The target is a nucleoside-diphosphate-sugar epimerase from Actinomycetes.

Target sequence: MIRASKVHGIGTAQAREWVFVKRILDERKTVFLAREGRDINHTTAAANTAALIEQVARIPGRRILNSADPDAPSALEICRTVAQHFGSQWQEILLADDVDPELGAHPWTAVHPVVLETSASLALGYRPVGNYAETIGAELDWLIANPAERPDDDDPFFTGLFDYASENRHLV

Starting binder: GFTLNARDLSVDDDDDGSKTVVIPIPLDDDKGPRLVLLELTVSNSDDDDDGDSVDITVDKLSETPLPS

Structure prediction before any mutation:
Amino acid sequence: MIRASKVHGIGTAQAREWVFVKRILDERKTVFLAREGRDINHTTAAANTAALIEQVARIPGRRILNSADPDAPSALEICRTVAQHFGSQWQEILLADDVDPELGAHPWTAVHPVVLETSASLALGYRPVGNYAETIGAELDWLIANPAERPDDDDPFFTGLFDYASENRHLV
Amino acid sequence: GFTLNARDLSVDDDDDGSKTVVIPIPLDDDKGPRLVLLELTVSNSDDDDDGDSVDITVDKLSETPLPS
Repeated sequence: MIRASKVHGIGTAQAREWVFVKRILDERKTVFLAREGRDINHTTAAANTAALIEQVARIPGRRILNSADPDAPSALEICRTVAQHFGSQWQEILLADDVDPELGAHPWTAVHPVVLETSASLALGYRPVGNYAETIGAELDWLIANPAERPDDDDPFFTGLFDYASENRHLV
Repeated sequence: GFTLNARDLSVDDDDDGSKTVVIPIPLDDDKGPRLVLLELTVSNSDDDDDGDSVDITVDKLSETPLPS
């Protein structure tokens, strides 16, 4: 059995990075991050999961394995990676813990940091194809090239994540 | 390696909490060239309070030598 968390890649059913891509397309000049963007919820590229599945195909046995990127980026690091991909420079508003958690909410919220151990996968011969920054660009380009694959305006996964009116009130 | 679409690693709302995908994987190692058919059973993880993790069970369906 393979456990994978926060899967990303071309075709993903939950393109979490849309929270930042839409802001870039809407030409926002600021980005708000709850909890100073320090949440860690370990990501995994579908390509890294594929590399692990290939090792499982080679080596028989019953195992519990984790699929995760070799790094565990914070929400702030993810935000900056997406901005760098598009050459965007936002003013980052890193909110303190006592601020309304809906302001600056994002899809990587973790009350306690989530970091998966991959030592069993590595011992099996798994080698990741890349870290988060090296693998996320394909998904970002896919979202730009394929408007029909972008989350709908009413997608419940993104409810409240684009409350620009509340953000504008905070800036005043 | 083989290419895996991220859609195959997710469970949609209209799936009954799991789905199966059959993936052909060409391998060529010290056992020679062969095609391995895997059945992936993808389900939402019960241990994840966020509901964003998936569990993938991998079952080998067949392993067929390929012509050299």

Every structure here is computed, and every statement about binding is inferred from those models rather than measured.

## Candidate 1

Binder F2 lies against target A50, I53 and E54, L4 against target A50, and A6 against target G9 and T12. What do F2→Y, L4→M and A6→L do?

Prediction: They weaken binding greatly. M4 adds target I53, but Y2 loses it, and L6 gives up a backbone hydrogen bond to target I10. The larger side chains may displace this loop.

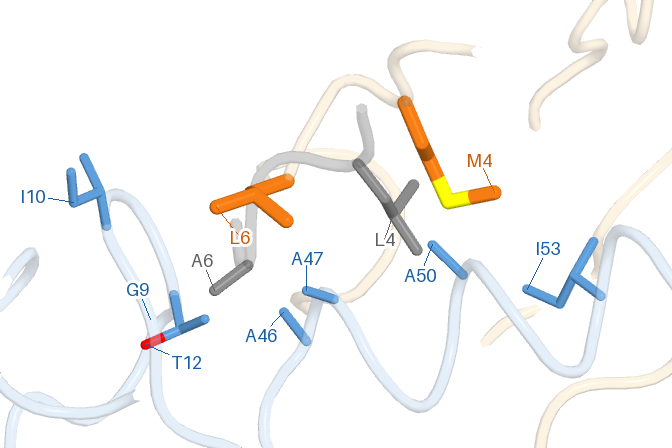
Binder A6→L and L4→M near target G9, I10, A50 and I53, with old side chains gray, new ones orange and target residues blue. Dashes in these pictures mark polar contacts in a single prediction; the text counts only contacts that most of the models share.

## Candidate 2

Binder S10 grazes target A13, while V22 has no lasting target contact. How do S10→Y and V22→E fare?

Prediction: Binding is tighter, and both mutations carry forward into the current lead. Y10 rests against target A13 and Q14, while E22 makes no steady contact. The ring's added surface probably helps, though neither mutation is tested alone.

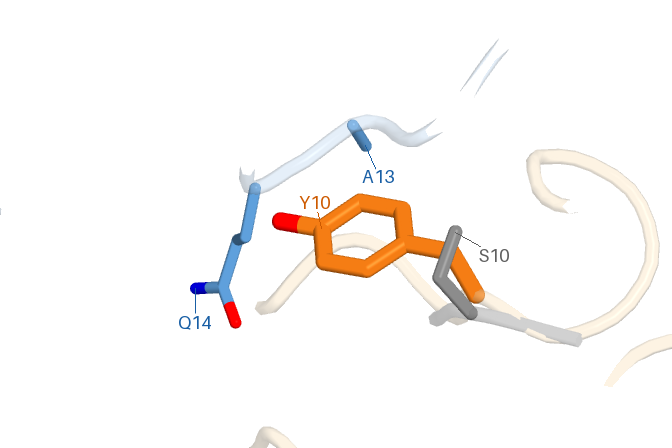
Binder S10→Y beside target A13 and Q14.

## Candidate 3

Binder G1 brushes target E54, L40 contacts target I53, and D52 forms salt bridges with target K6 and R16. What follows from G1→H, L40→W and D52→W?

Prediction: The combination is very damaging. H1 and W40 keep the same partners, W52 loses the salt bridges, and binder R7 loses its hydrogen bond to target G11. Two bulky tryptophans may disturb the fit.

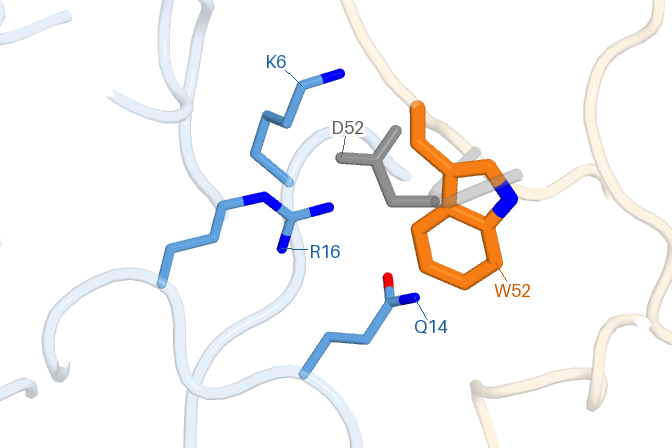
Binder D52→W near target K6 and R16.

## Candidate 4

Binder N5 skims target I10 and G11, while D55 touches target M1 and pairs with target R3. Do N5→W and D55→M help?

Prediction: This candidate binds more weakly than the current lead. W5 makes fuller contact and M55 touches both old partners, but target R3 loses its salt bridge there and its hydrogen bond with binder S45. Nonpolar contact seems a poor substitute.

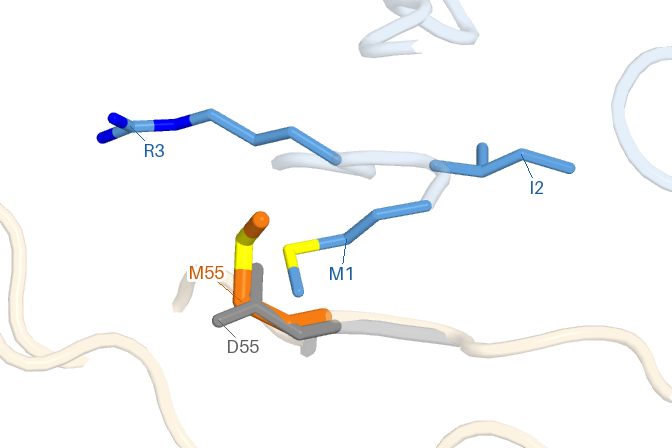
Binder D55→M beside target M1 and R3.

## Candidate 5

Binder A6 hydrogen-bonds through its backbone to target I10, and S45 hydrogen-bonds to target R3. What happens with A6→L and S45→N?

Prediction: The pair is harmful. N45 keeps its bond. L6 touches more of the target, including V7, H8 and A46, but again loses the I10 bond, suggesting that leucine shifts the backbone.

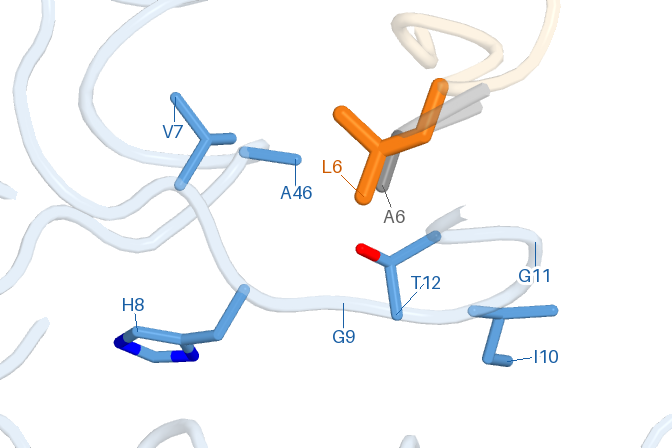
Binder A6→L near target V7, H8, I10 and A46.

## Candidate 6

Binder F2 contacts target A50 and I53, L27 contacts target E54, A57 and R58, and V54 shares a backbone bond with target A4. What about F2→H, L27→K and V54→L?

Prediction: Binding becomes much weaker. L54 keeps its bond and adds target V7, but H2 only skims the surface and K27 disengages. Polar replacements probably suit this largely nonpolar helix face poorly.

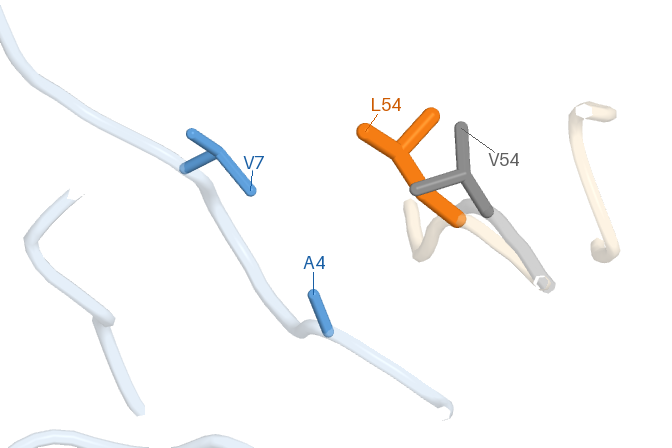
Binder V54→L near target A4 and V7.

## Candidate 7

Binder L4 sits against target T49 and A50, P26 grazes target E54, and S53 grazes target A4 and S5. How do L4→F, P26→A and S53→Y compare?

Prediction: They underperform the current lead in silico. F4 adds target I53, Y53 reaches target R3, S5, V114 and L116, and A26 loses touch. Binder D52 loses its bridge to target R16, but the contacts offer no clear explanation.

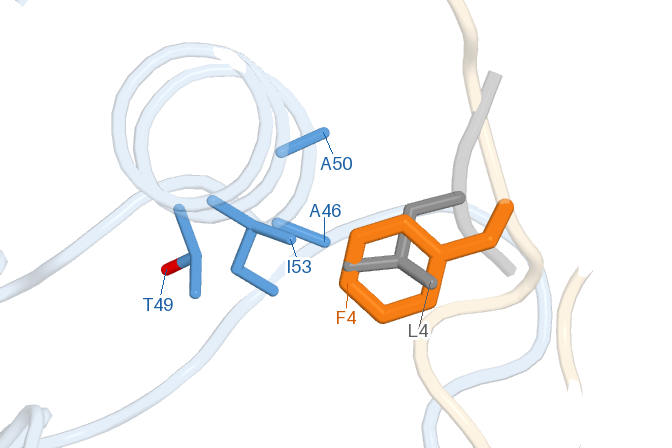
Binder L4→F against target T49, A50 and I53.

## Candidate 8

Binder R7 touches target A13, hydrogen-bonds to target G11 and pairs with target E149, while V54 bonds to the backbone of target A4. What do R7→Q and V54→Y change?

Prediction: They are highly damaging. Y54 keeps the backbone bond, but the shorter, uncharged Q7 loses both polar links. That loss is a likely cause, though tyrosine's bulk may contribute.

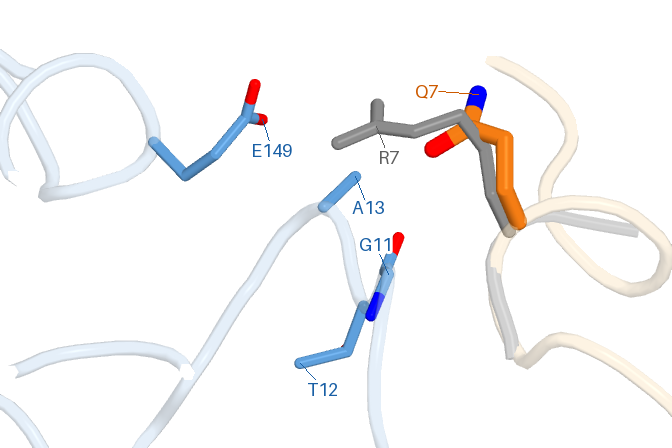
Binder R7→Q near target G11, A13 and E149.

## Candidate 9

Binder E39 has no steady partner, D52 pairs with target K6 and R16, and T57 brushes target M1. What is the effect of E39→R, D52→G and T57→I?

Prediction: They are tolerated, with binding about unchanged, and are not kept. R39 and I57 add no contacts. G52 loses the salt bridges but retains a backbone bond to target K6, and binder D48 now pairs with that lysine, perhaps compensating.

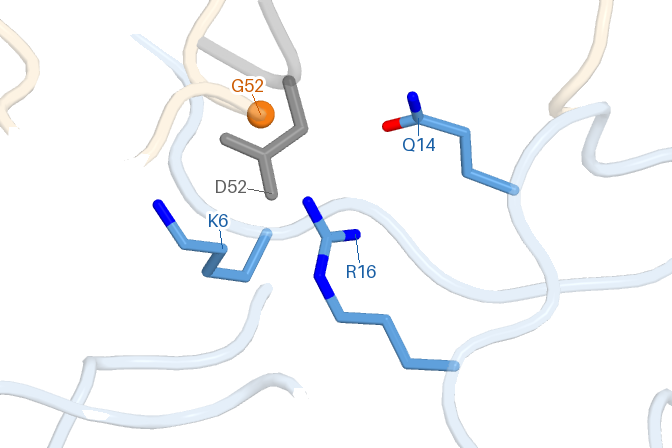
Binder D52→G near target K6 and R16.

## Candidate 10

Binder F2 rests on target A50 and I53, and V54 bonds to target A4. Where do F2→Q and V54→I lead?

Prediction: They weaken binding. I54 fits more closely against target A4, but Q2 loses contact, and binder A6 loses its bond to target I10. Phenylalanine may anchor this whole loop.

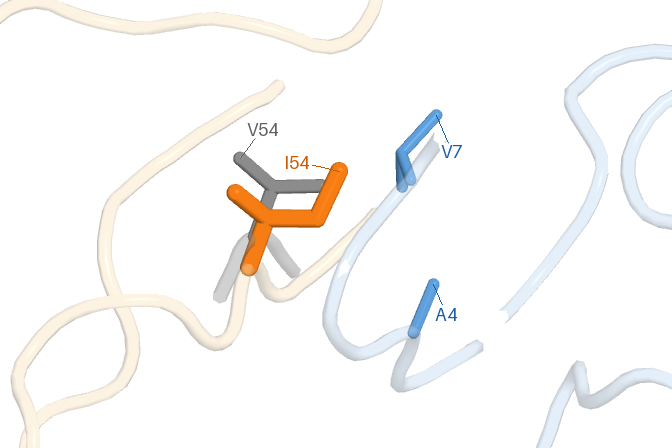
Binder V54→I near target A4 and V7.

## Candidate 11

Binder A6 nestles against target G9 and T12, and D49 has no regular partner. What comes of A6→K and D49→E?

Prediction: The result is weaker binding. E49 adds no contact. K6 keeps the bond to target I10 and adds hydrogen bonds to the target backbone at V7, A13 and Q14, yet brings positive charge near target R16. Repulsion or crowding may outweigh those gains.

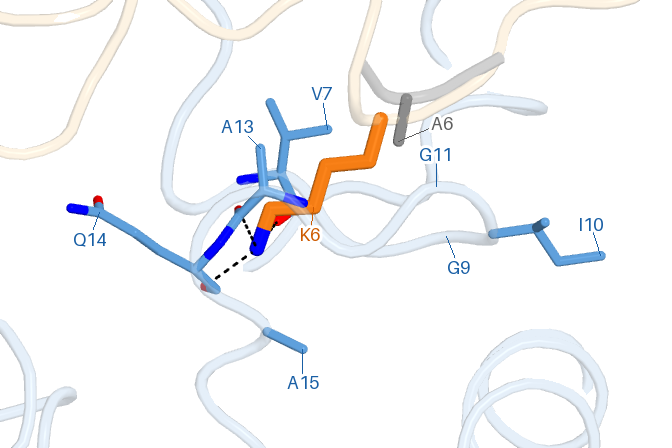
Binder A6→K near target V7, I10, A13 and Q14.

## Candidate 12

Binder L4 contacts target T49 and A50, L27 contacts target E54, A57 and R58, and V54 bonds to target A4. How do L4→Q, L27→R and V54→L perform?

Prediction: They badly underperform in silico. L54 keeps its bond, but Q4 and R27 both lose steady contact. As in candidate 6, removing hydrophobic side chains from the target helix is the likely cost.

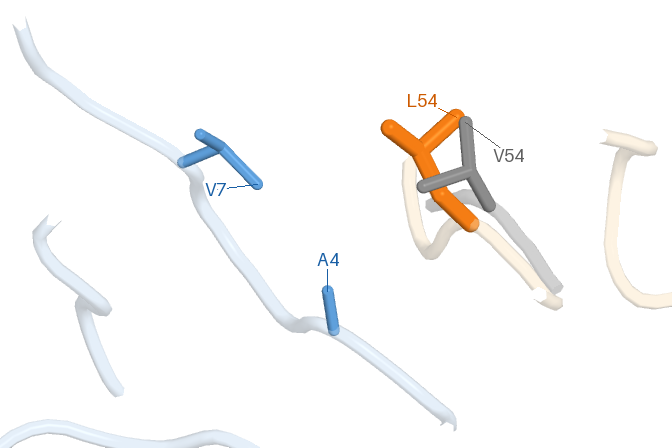
Binder V54→L beside target A4 and V7.

## Candidate 13

Binder P26 lightly touches target E54, as S53 does target A4 and S5. Do P26→D and S53→N matter?

Prediction: They are harmless but bring no clear gain, so the current lead stands. N53 hydrogen-bonds to target S5, while D26 stays marginal. Binder S45 loses its bond to target R3, possibly offsetting the new one.

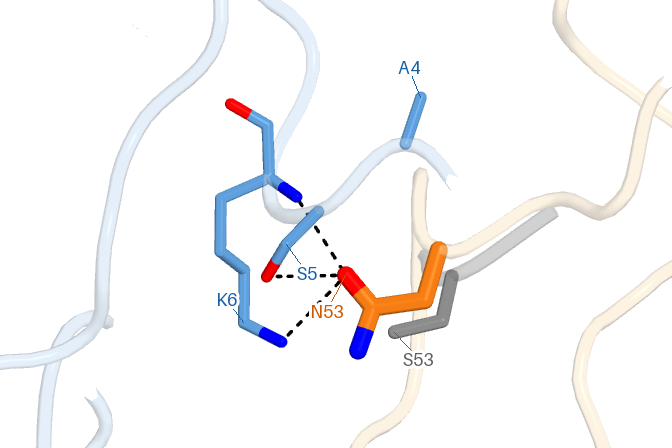
Binder S53→N beside target A4 and S5.

## Candidate 14

Binder R7 links to target G11 and E149, L27 touches target E54, A57 and R58, and D49 has no partner. What results from R7→M, L27→I and D49→E?

Prediction: Together they are harmful. M7 holds only target A13, I27 loses target E54, and E49 adds no contact. Methionine has arginine's nonpolar stem without its charged tip, which probably matters here.

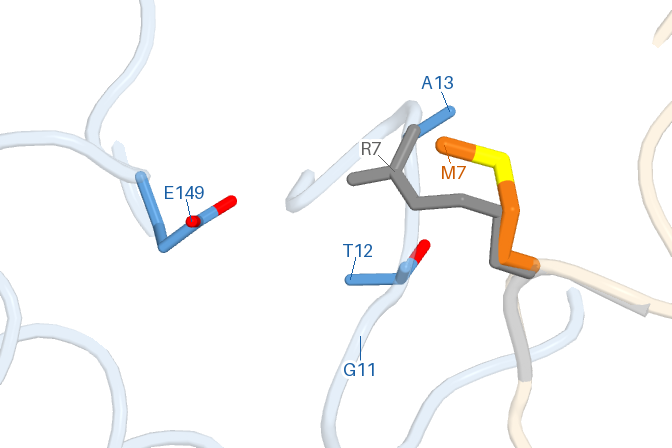
Binder R7→M near target G11, A13 and E149.

## Candidate 15

Binder R7 links to target G11 and E149, and D52 to target K6 and R16. What if R7→M comes with D52→E?

Prediction: This candidate binds more weakly. E52 preserves the salt bridges, though not the backbone bond to target K6. M7 again lacks arginine's polar links, adding to the suspicion that these are important.

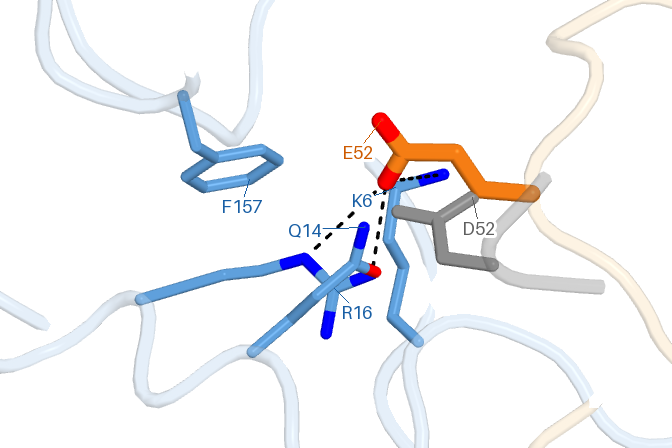
Binder D52→E near target K6 and R16.

## Candidate 16

Binder I23 and E39 have no steady target contact, and I25 grazes target E54 and A57. How do I23→V, I25→V and E39→R fare?

Prediction: They strengthen binding, and all three are kept. V25 settles against target E54, while V23 and R39 remain without partners. Smaller side chains may let the strand sit closer, but the contacts explain little and no mutation is isolated.

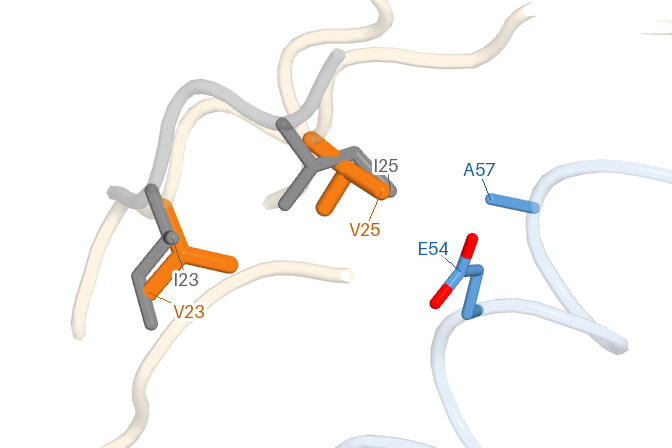
Binder I23→V and I25→V, shown with target E54 and A57.

## What the target wants

Candidate 16 is predicted to be the best overall, combining S10→Y, V22→E, I23→V, I25→V and E39→R.

Final binder: GFTLNARDLYVDDDDDGSKTVEVPVPLDDDKGPRLVLLRLTVSNSDDDDDGDSVDITVDKLSETPLPS

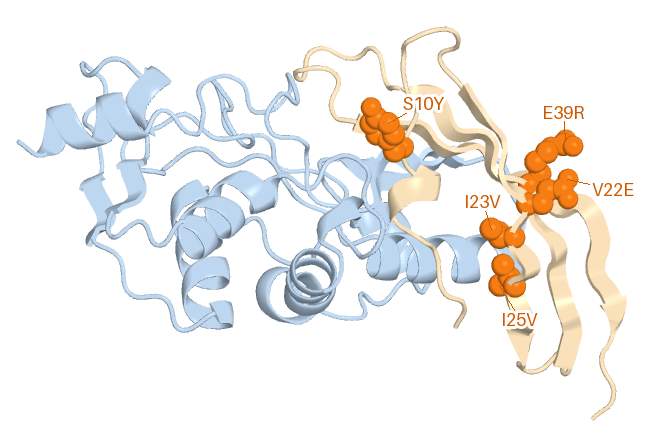
The final complex, with the target pale blue, the binder pale orange and side chains that differ from the start as orange spheres.

The predictions favor hydrophobic side chains against the target helix around A50, I53 and A57, supplied by binder F2, L4, L27, L38 and L40. Beside the target's G9 to Q14 loop, they favor a small A6, an R7 that reaches target G11 and E149, and probably an aromatic Y10. The binder backbone at V54 and I56 pairs with target A4 and I2, while acidic D47 and D55 meet target R3. Binder D52's charge appears more dispensable.

Since mutations always come in groups, individual effects remain inferences. Still, the models argue against polar residues at binder positions 2, 4 and 27, long side chains at 6, and removing arginine at 7. Extra bulk often adds contacts without improving predicted binding.